# Shaping a nanobody against a NifU N-terminal domain

The surface this nanobody covers is largely helical, with hydrophobic side chains bordered by arginines and aspartates. It belongs to a NIF system FeS cluster assembly NifU N-terminal domain-containing protein from Alphaproteobacteria.

Target sequence: MEQIYQDRILVFARAARDATPLENATHRASVSNPTCGDRVDISLIVEGDRIRAVSAAVRGCALCEAGAGLLMGSLDDMPLQTLDDMRADLTAWLGGEDKADINGDVAVFEPVRAIRNRHKCVTLAFEAGVKALSADGDAG

Starting nanobody: QVQLVESGGGLVQAEGSLRLSCLVSGDVLDILNMGWYRQAPGKQREFVARIGLLGNTYYADSVRGRFTISKDNSKKTLYLQMGSLQPEDTAVYYCRLTSSGSYWGQGTQVTVSS

Backbone model:
Amino acid sequence: MEQIYQDRILVFARAARDATPLENATHRASVSNPTCGDRVDISLIVEGDRIRAVSAAVRGCALCEAGAGLLMGSLDDMPLQTLDDMRADLTAWLGGEDKADINGDVAVFEPVRAIRNRHKCVTLAFEAGVKALSADGDAG
Amino acid sequence: QVQLVESGGGLVQAEGSLRLSCLVSGDVLDILNMGWYRQAPGKQREFVARIGLLGNTYYADSVRGRFTISKDNSKKTLYLQMGSLQPEDTAVYYCRLTSSGSYWGQGTQVTVSS
């Protein structure tokens, strides 16, 4: 893995690590990767059909933290469907599909595409987000 | 203390152009992206454009091809070049910086007359 990509992945990881919890979250969820023990706790503020704010807390590897950073950098003031669309697009792109309109920050994870057992690390935060949106008013 | 200050707004005729600037003051570590959002009267704030860590850009469909986002890291300034302006582009335009949290400017008014 090239050092330039490692340095940029770590920028996303640190941003997630330093994130402040949302005080008035409307949606919350937790997901874990049982294989490696990575855990993501996601918090969202949803108003109408839009995600107003997102925060994630991660216990896990730097890739899991970086995936959470990507999520946090992408979703503020976006339509609700953006989250699941990004999850699906990211998953497909990691798996080898070329996606012309994918969020360009995803390119930071180019070296991970060849490391199939690490794909889940990158996507876990998005899976947590989808789970949070599926919970019927379950605010924690 | 981090502050974002937008400038360059104003009144312009349809099909005209404007260039918005956003000056970042203060120290911000681990910047993920910067972007522009806008809010028209009676509407929700909406995404306009984003520029990421690698310099990659992303645009809302309504502005793609007409607007160009760019940044100058040495001047700590984000730009939005707006061309082919239409009355529906009338809004307050906000600069945003994403790191471990979000920082927003106070906004600059763009008014496009027909």
């Amino acid at each position: 893995m090239e050092q330039i990509y490692q340095d940029r992945i770590l920028v996303f990881a640190r941003a997630a690590r330093d994130a402040t919890p949302l005080e008035n979250a409307t949606h919350r969820a937790s997901v874990s990767n049982p294989t490696c023990g990575d855990r993501v706790d996601i918090s969202l503020i949803v108003e109408g059909d839009r995600i107003r704010a997102v925060s994630a807390a991660v216990r896990g590897c730097a890739l899991c933290e970086a995936g959470a950073g990507l999520l946090m950098g992408s979703l503020d003031d976006m339509p609700l469907q953006t989250l699941d669309d990004m999850r699906a697009d990211l998953t497909a792109w990691l798996g080898g599909e070329d996606k012309a309109d994918i969020n360009g920050d995803v390119a930071v994870f180019e070296p991970v595409r060849a490391i199939r057992n690490r794909h889940k690390c990158v996507t876990l935060a998005f899976e947590a987000g989808v789970k949070a949106l599926s919970a019927d008013g379950d605010a924690g | 203390q981090v502050q974002l200050v937008e400038s360059g707004g104003g009144l312009v005729q349809a099909e005209g152009s404007l260039r918005l600037s956003c000056l970042v003051s203060g120290d911000v570590l681990d910047i993920l992206n910067m972007g522009w959002y806008r809010q028209a009267p009676g509407k929700q704030r909406e995404f306009v454009a984003r520029i990421g860590l690698l310099g990659n850009t992303y645009y809302a469909d309504s502005v793609r091809g007409r607007f160009t986002i760019s940044k100058d890291n040495s001047k700590k300034t984000l730009y939005l070049q707006m061309g082919s302006l239409q009355p529906e582009d009338t809004a307050v335009y906000y600069c945003r910086l994403t790191s471990s949290g979000s920082y927003w400017g106070q906004g600059t008014q763009v008014t496009v007359s027909s």

Numbering is sequential along each chain, not by an antibody scheme. Initially, binder D30, L32 and L53 cover the target's helical stretch from R8 to A15, while CDR3 reaches target D18 and D76. All structures and binding outcomes here come from computation, not measurement.

## S100K

Against the starting design, S100K is predicted to give a far poorer binder. The CDR3 serine rests against target A15 and D18. Lysine might seem a natural partner for that aspartate, but the variant cannot be placed reliably, so contacts do not explain the loss.

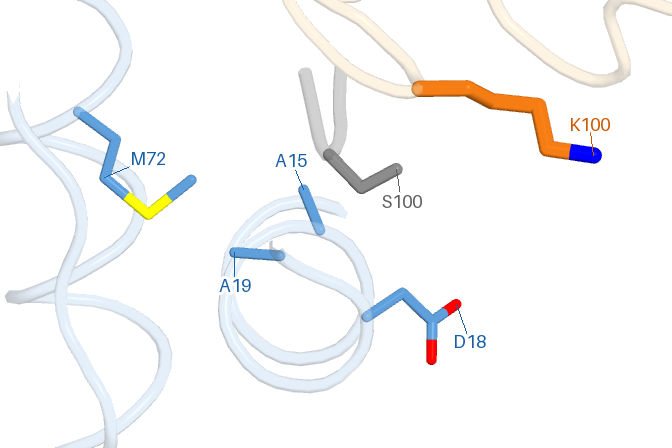
S100K overlaid on the earlier pose, with the old side chain gray, the new one orange and target A15, D18, A19 and M72 blue. Only one of the repeated predictions is pictured each time, with dashes for its possible hydrogen bonds; some don't hold up in repeat predictions, and the text doesn't count them.

## S100P

The predicted outcome for S100P, again relative to the start, is a large loss. No dependable pose emerges. Proline restricts the backbone and removes its amide hydrogen, which may distort CDR3 beside target A15 and D18.

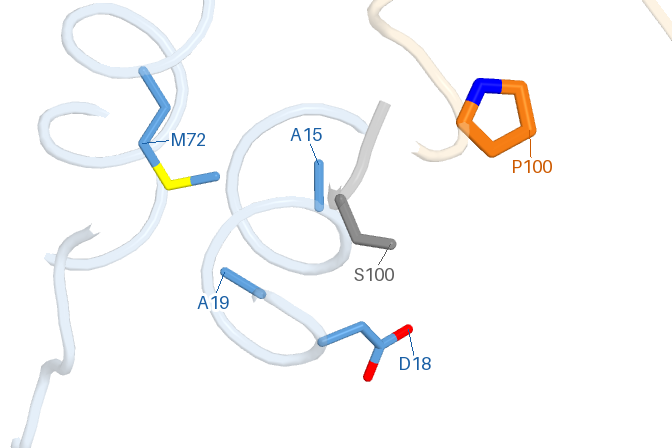
S100P overlaid on the earlier pose, near target A15, D18, A19 and M72.

## S100I

S100I sharply lowers computed affinity. A branched hydrocarbon replaces the small hydroxyl beside target A15 and D18. It may suit the aspartate poorly, though the binding geometry is too uncertain to tell. The start remains the working design.

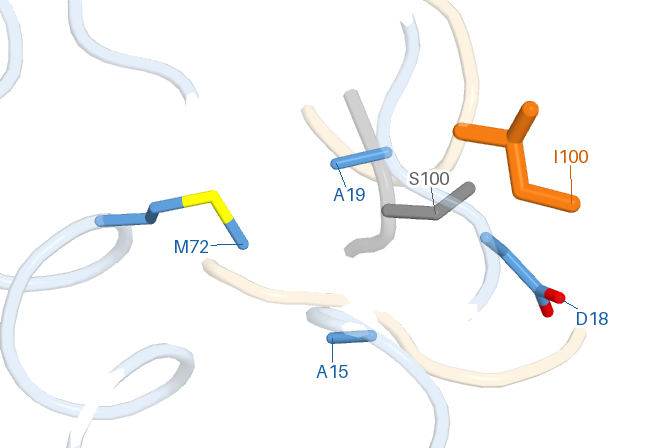
S100I beside target A15, D18, A19 and M72.

## L54V

With L54V applied, binding is expected to be enhanced. The CDR2 leucine touches target R8, A107 and V108; the shorter valine keeps R8 and meets G104 instead. Elsewhere, binder L32 gains contact with target G73 and binder Y58 hydrogen-bonds to target N103, while framework Y37 and Q44 lose hydrogen bonds. The smaller side chain may let the nanobody settle differently. L54V enters the working design.

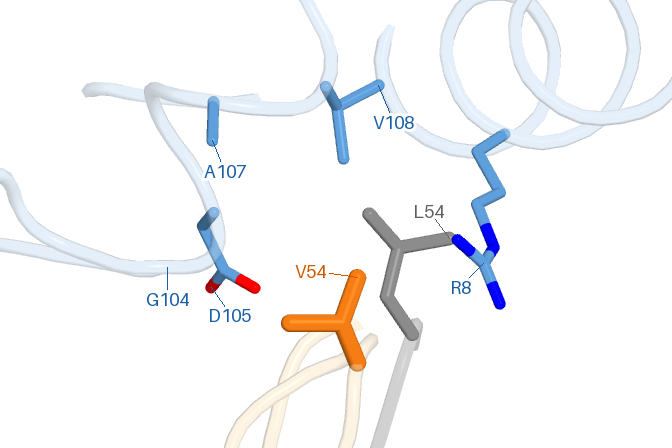
L54V among target R8, G104, D105, A107 and V108.

## D30Y+L32Y

Against the working design, D30Y+L32Y is predicted to leave a much weaker binder. In CDR1, D30 forms a salt bridge with target R14, and L32 nestles among target F12, A15, M72 and G73. Two tyrosines remove the charge and add bulk, and no convincing pose results. Either could be responsible; neither is kept.

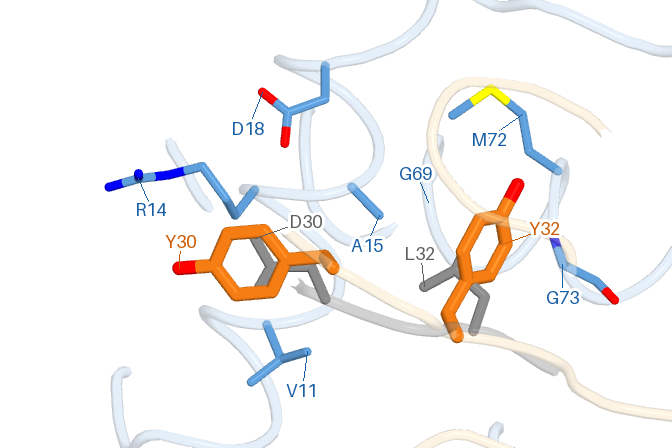
D30Y+L32Y near target V11, R14, A15, D18, M72 and G73.

## L53F+S100V

For L53F+S100V, the computed result is a large loss. Binder L53 lies against target R8, V11 and F12, where a rigid ring may fit less easily. Valine at binder position 100 puts another hydrocarbon near target D18. With two changes and no trustworthy pose, the cause stays open, and both are dropped.

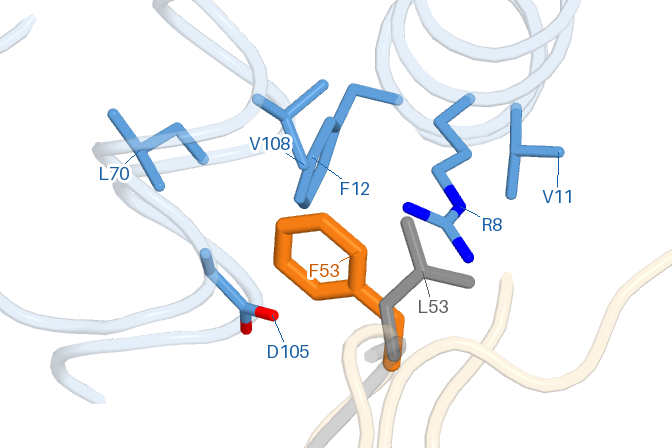
L53F overlaid on the earlier pose, near target R8, V11, F12 and V108.

## L32V

L32V lowers predicted affinity. Of the CDR1 leucine's partners, target F12, A15, M72 and G73, valine retains only F12, and binder D30 also loses its packing against target V11. Valine seems too short to span this patch, so leucine stays.

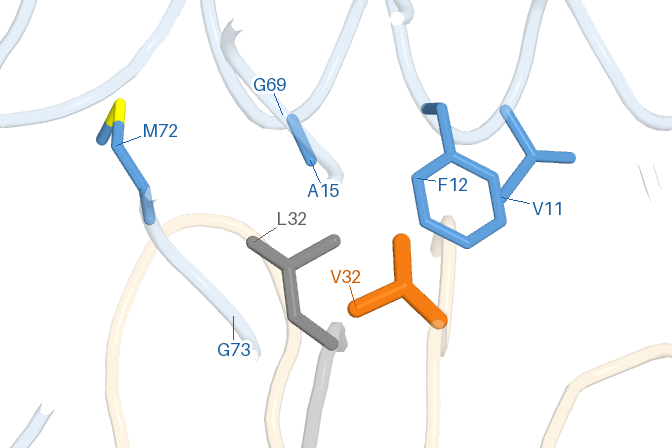
L32V facing target F12, A15, M72 and G73.

## G52T+N56D

With G52T+N56D, modelled binding is enhanced. Binder position 52 only grazes target D105 before and after. At CDR2 position 56, asparagine hydrogen-bonds to target N103 and leans on G104, whereas aspartate bonds to the G104 backbone, presumably accepting from its amide.

Binder Y37 gains a hydrogen bond to target D77, and binder V54 gains packing against target D105, although binder L53 loses its backbone bond to that residue. The credit cannot be divided, and both changes are carried forward.

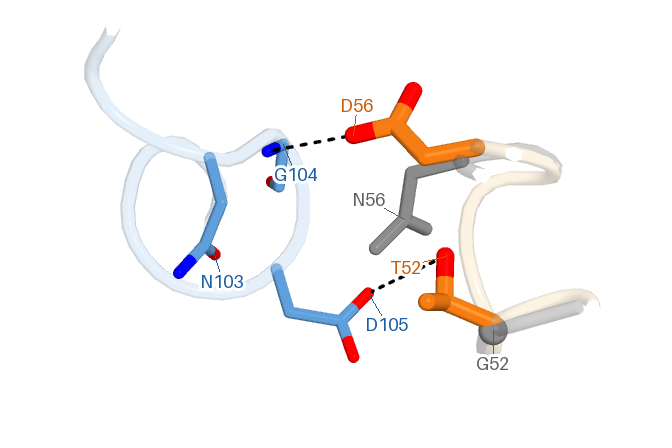
G52T+N56D beside target N103, G104 and D105.

## V54P

Compared with the working design, V54P is predicted to make a far poorer binder. Valine touches target R8, G104 and D105, and its backbone hydrogen-bonds to D105. Proline loses both that bond and the R8 contact. Its lack of an amide hydrogen is a plausible cause, and valine is retained.

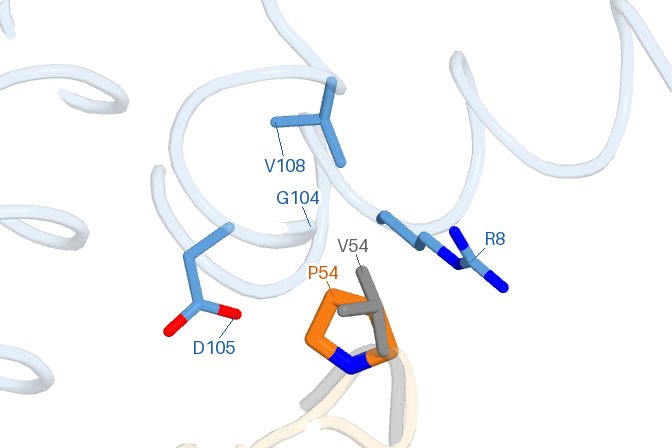
V54P beside target R8, G104, D105 and V108.

## T52E+S99Y

The modelled outcome for T52E+S99Y is a steep loss. Binder T52 just brushes target D105, and S99 in CDR3 lightly meets target A15 and M72. Glutamate could repel the aspartate, and tyrosine could crowd the helical surface, but no reliable pose supports either inference. Neither change is kept.

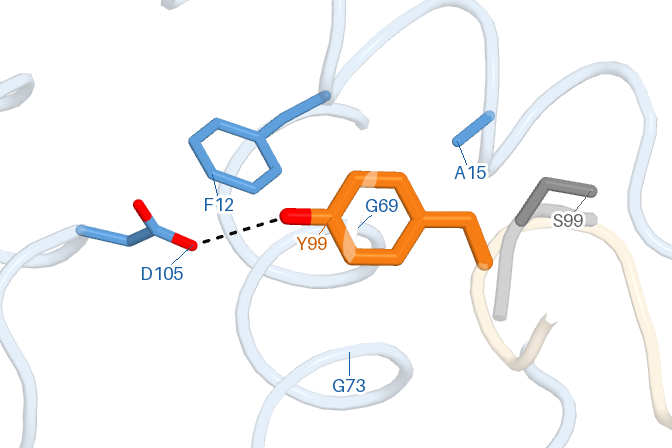
S99Y near target F12, A15, G69, G73 and D105.

## L29R+S100K

L29R+S100K raises predicted affinity. In CDR1, L29 has no consistent partner, and its replacement sits near target R14, a like charge. Binder K100 rests against target D18 without a salt bridge and gives up serine's contact with target A15. These contacts do not explain the gain.

S100K alone is a large predicted loss in the starting design, so its effect appears to depend on context: R29, the intervening CDR2 changes, or both. The pair joins the working design.

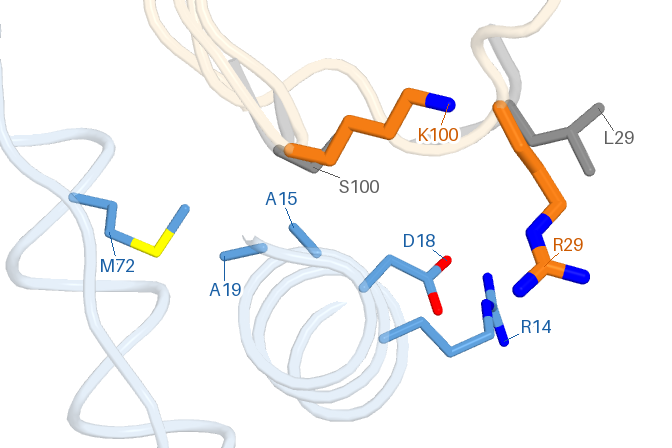
L29R+S100K near target R14, A15, D18, A19 and M72.

## N33S+S102L

With N33S+S102L applied, binding is expected to be greatly reduced. In CDR1, N33 hydrogen-bonds to the backbone of target G73, which the shorter serine hardly reaches. In CDR3, S102 hydrogen-bonds to target D76, whereas leucine only skims target L22 and A53.

Binder L32 and T52 gain contacts, but binder Y37 loses its bond to target D77. The lost polar interactions probably outweigh the additions, and both changes are discarded.

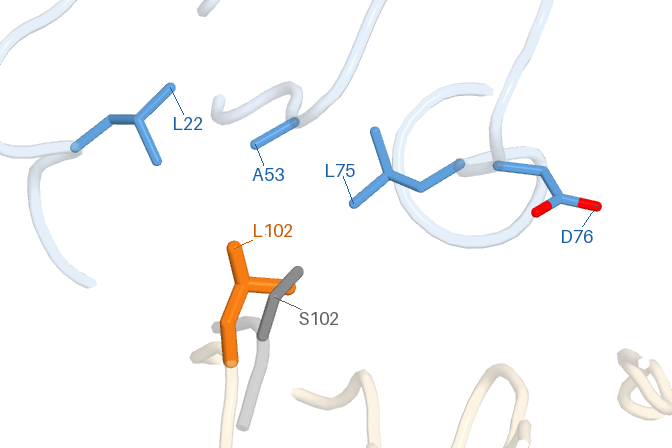
S102L near target L22, A53, L75 and D76.

## Y58N

Against the working design, Y58N is predicted to leave binding about the same. By now this CDR2 tyrosine only grazes target N103, and asparagine finds no lasting partner, so there seems little to lose. Tyrosine stays.

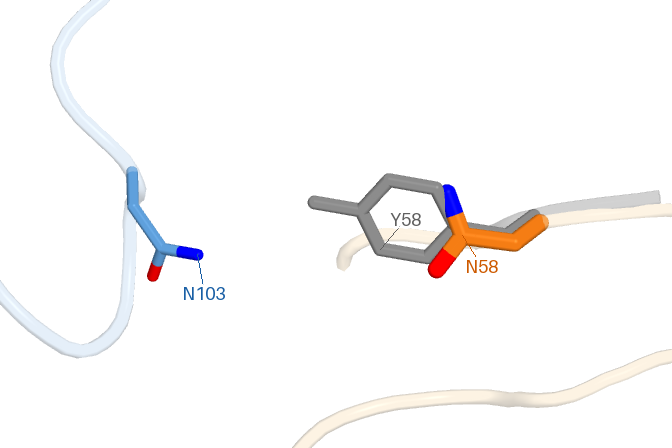
Y58N beside target N103.

## L53W+R96E

For L53W+R96E, the computed outcome is a heavy loss. Tryptophan adds bulk where binder L53 meets target R8, V11 and F12. In CDR3, R96 forms a salt bridge with target D76 and bonds to the backbone of target R52; glutamate would face D76 with a like charge. Either could be damaging, but the pose is unresolved. Neither change is adopted.

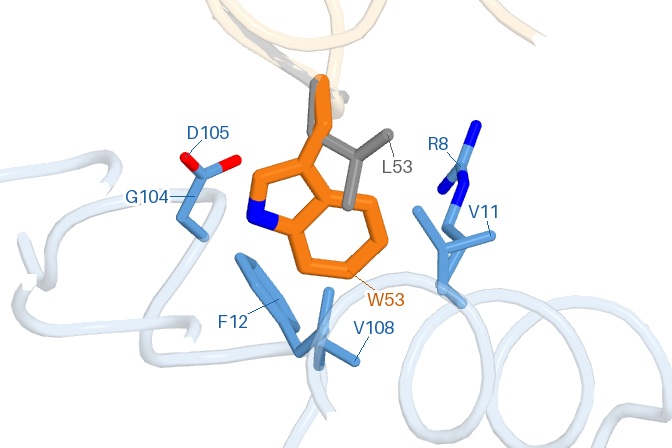
L53W overlaid on the earlier pose, near target R8, V11, F12 and V108.

## T57I+S102L

T57I+S102L sharply lowers modelled affinity. CDR2 position 57 makes no sustained contact with either side chain. Leucine at binder position 102 again forfeits the hydrogen bond to target D76. Binder T98 loses its bond to D76 too, and binder L53 and V54 lose some packing. S102L is the likelier cause, since both designs containing it fare badly, though it is never tested alone. Both changes are set aside.

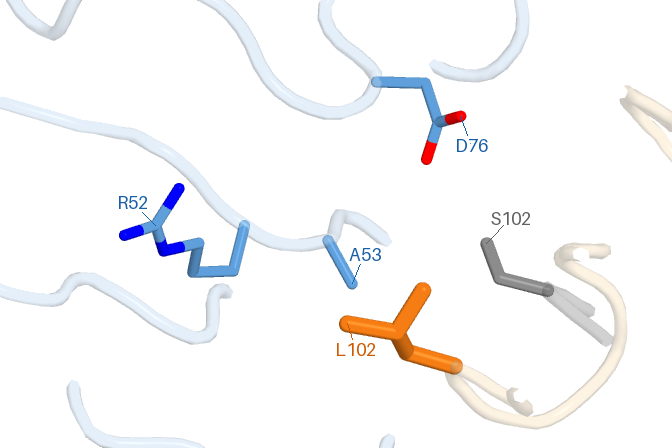
S102L near target R52, A53 and D76.

## The resulting nanobody

The best design overall carries L29R+G52T+L54V+N56D+S100K. It is predicted to bind far better than the start, with a confidently modelled interface.

Final sequence: QVQLVESGGGLVQAEGSLRLSCLVSGDVRDILNMGWYRQAPGKQREFVARITLVGDTYYADSVRGRFTISKDNSKKTLYLQMGSLQPEDTAVYYCRLTSKGSYWGQGTQVTVSS

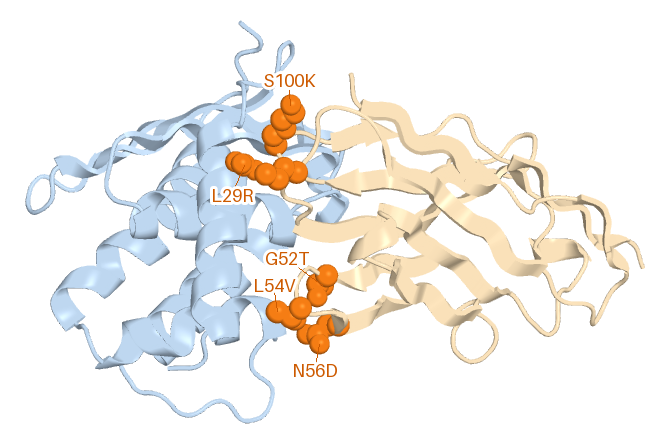
The final complex, with the target pale blue, the binder pale orange and the changed side chains as orange spheres.

## What this target wants

On the helical patch around target F12, the predictions favor leucines at binder positions 32 and 53. Near target G104 and D105, they favor valine at binder position 54, with its backbone free to hydrogen-bond.

Polar binder residues surround this core: D30 pairs with target R14, N33 bonds to target G73, and Y37 to target D77, while R96, T98 and S102 converge on target D76. G52T+N56D and L29R+S100K are supported only as pairs.

The predictions argue against shortening binder L32 and against proline at 54 or 100. Less certainly, because these changes come in pairs, they disfavor aromatic rings at binder positions 30, 32, 53 and 99, glutamate at 52 or 96, and giving up the hydrogen bonds at 33 and 102.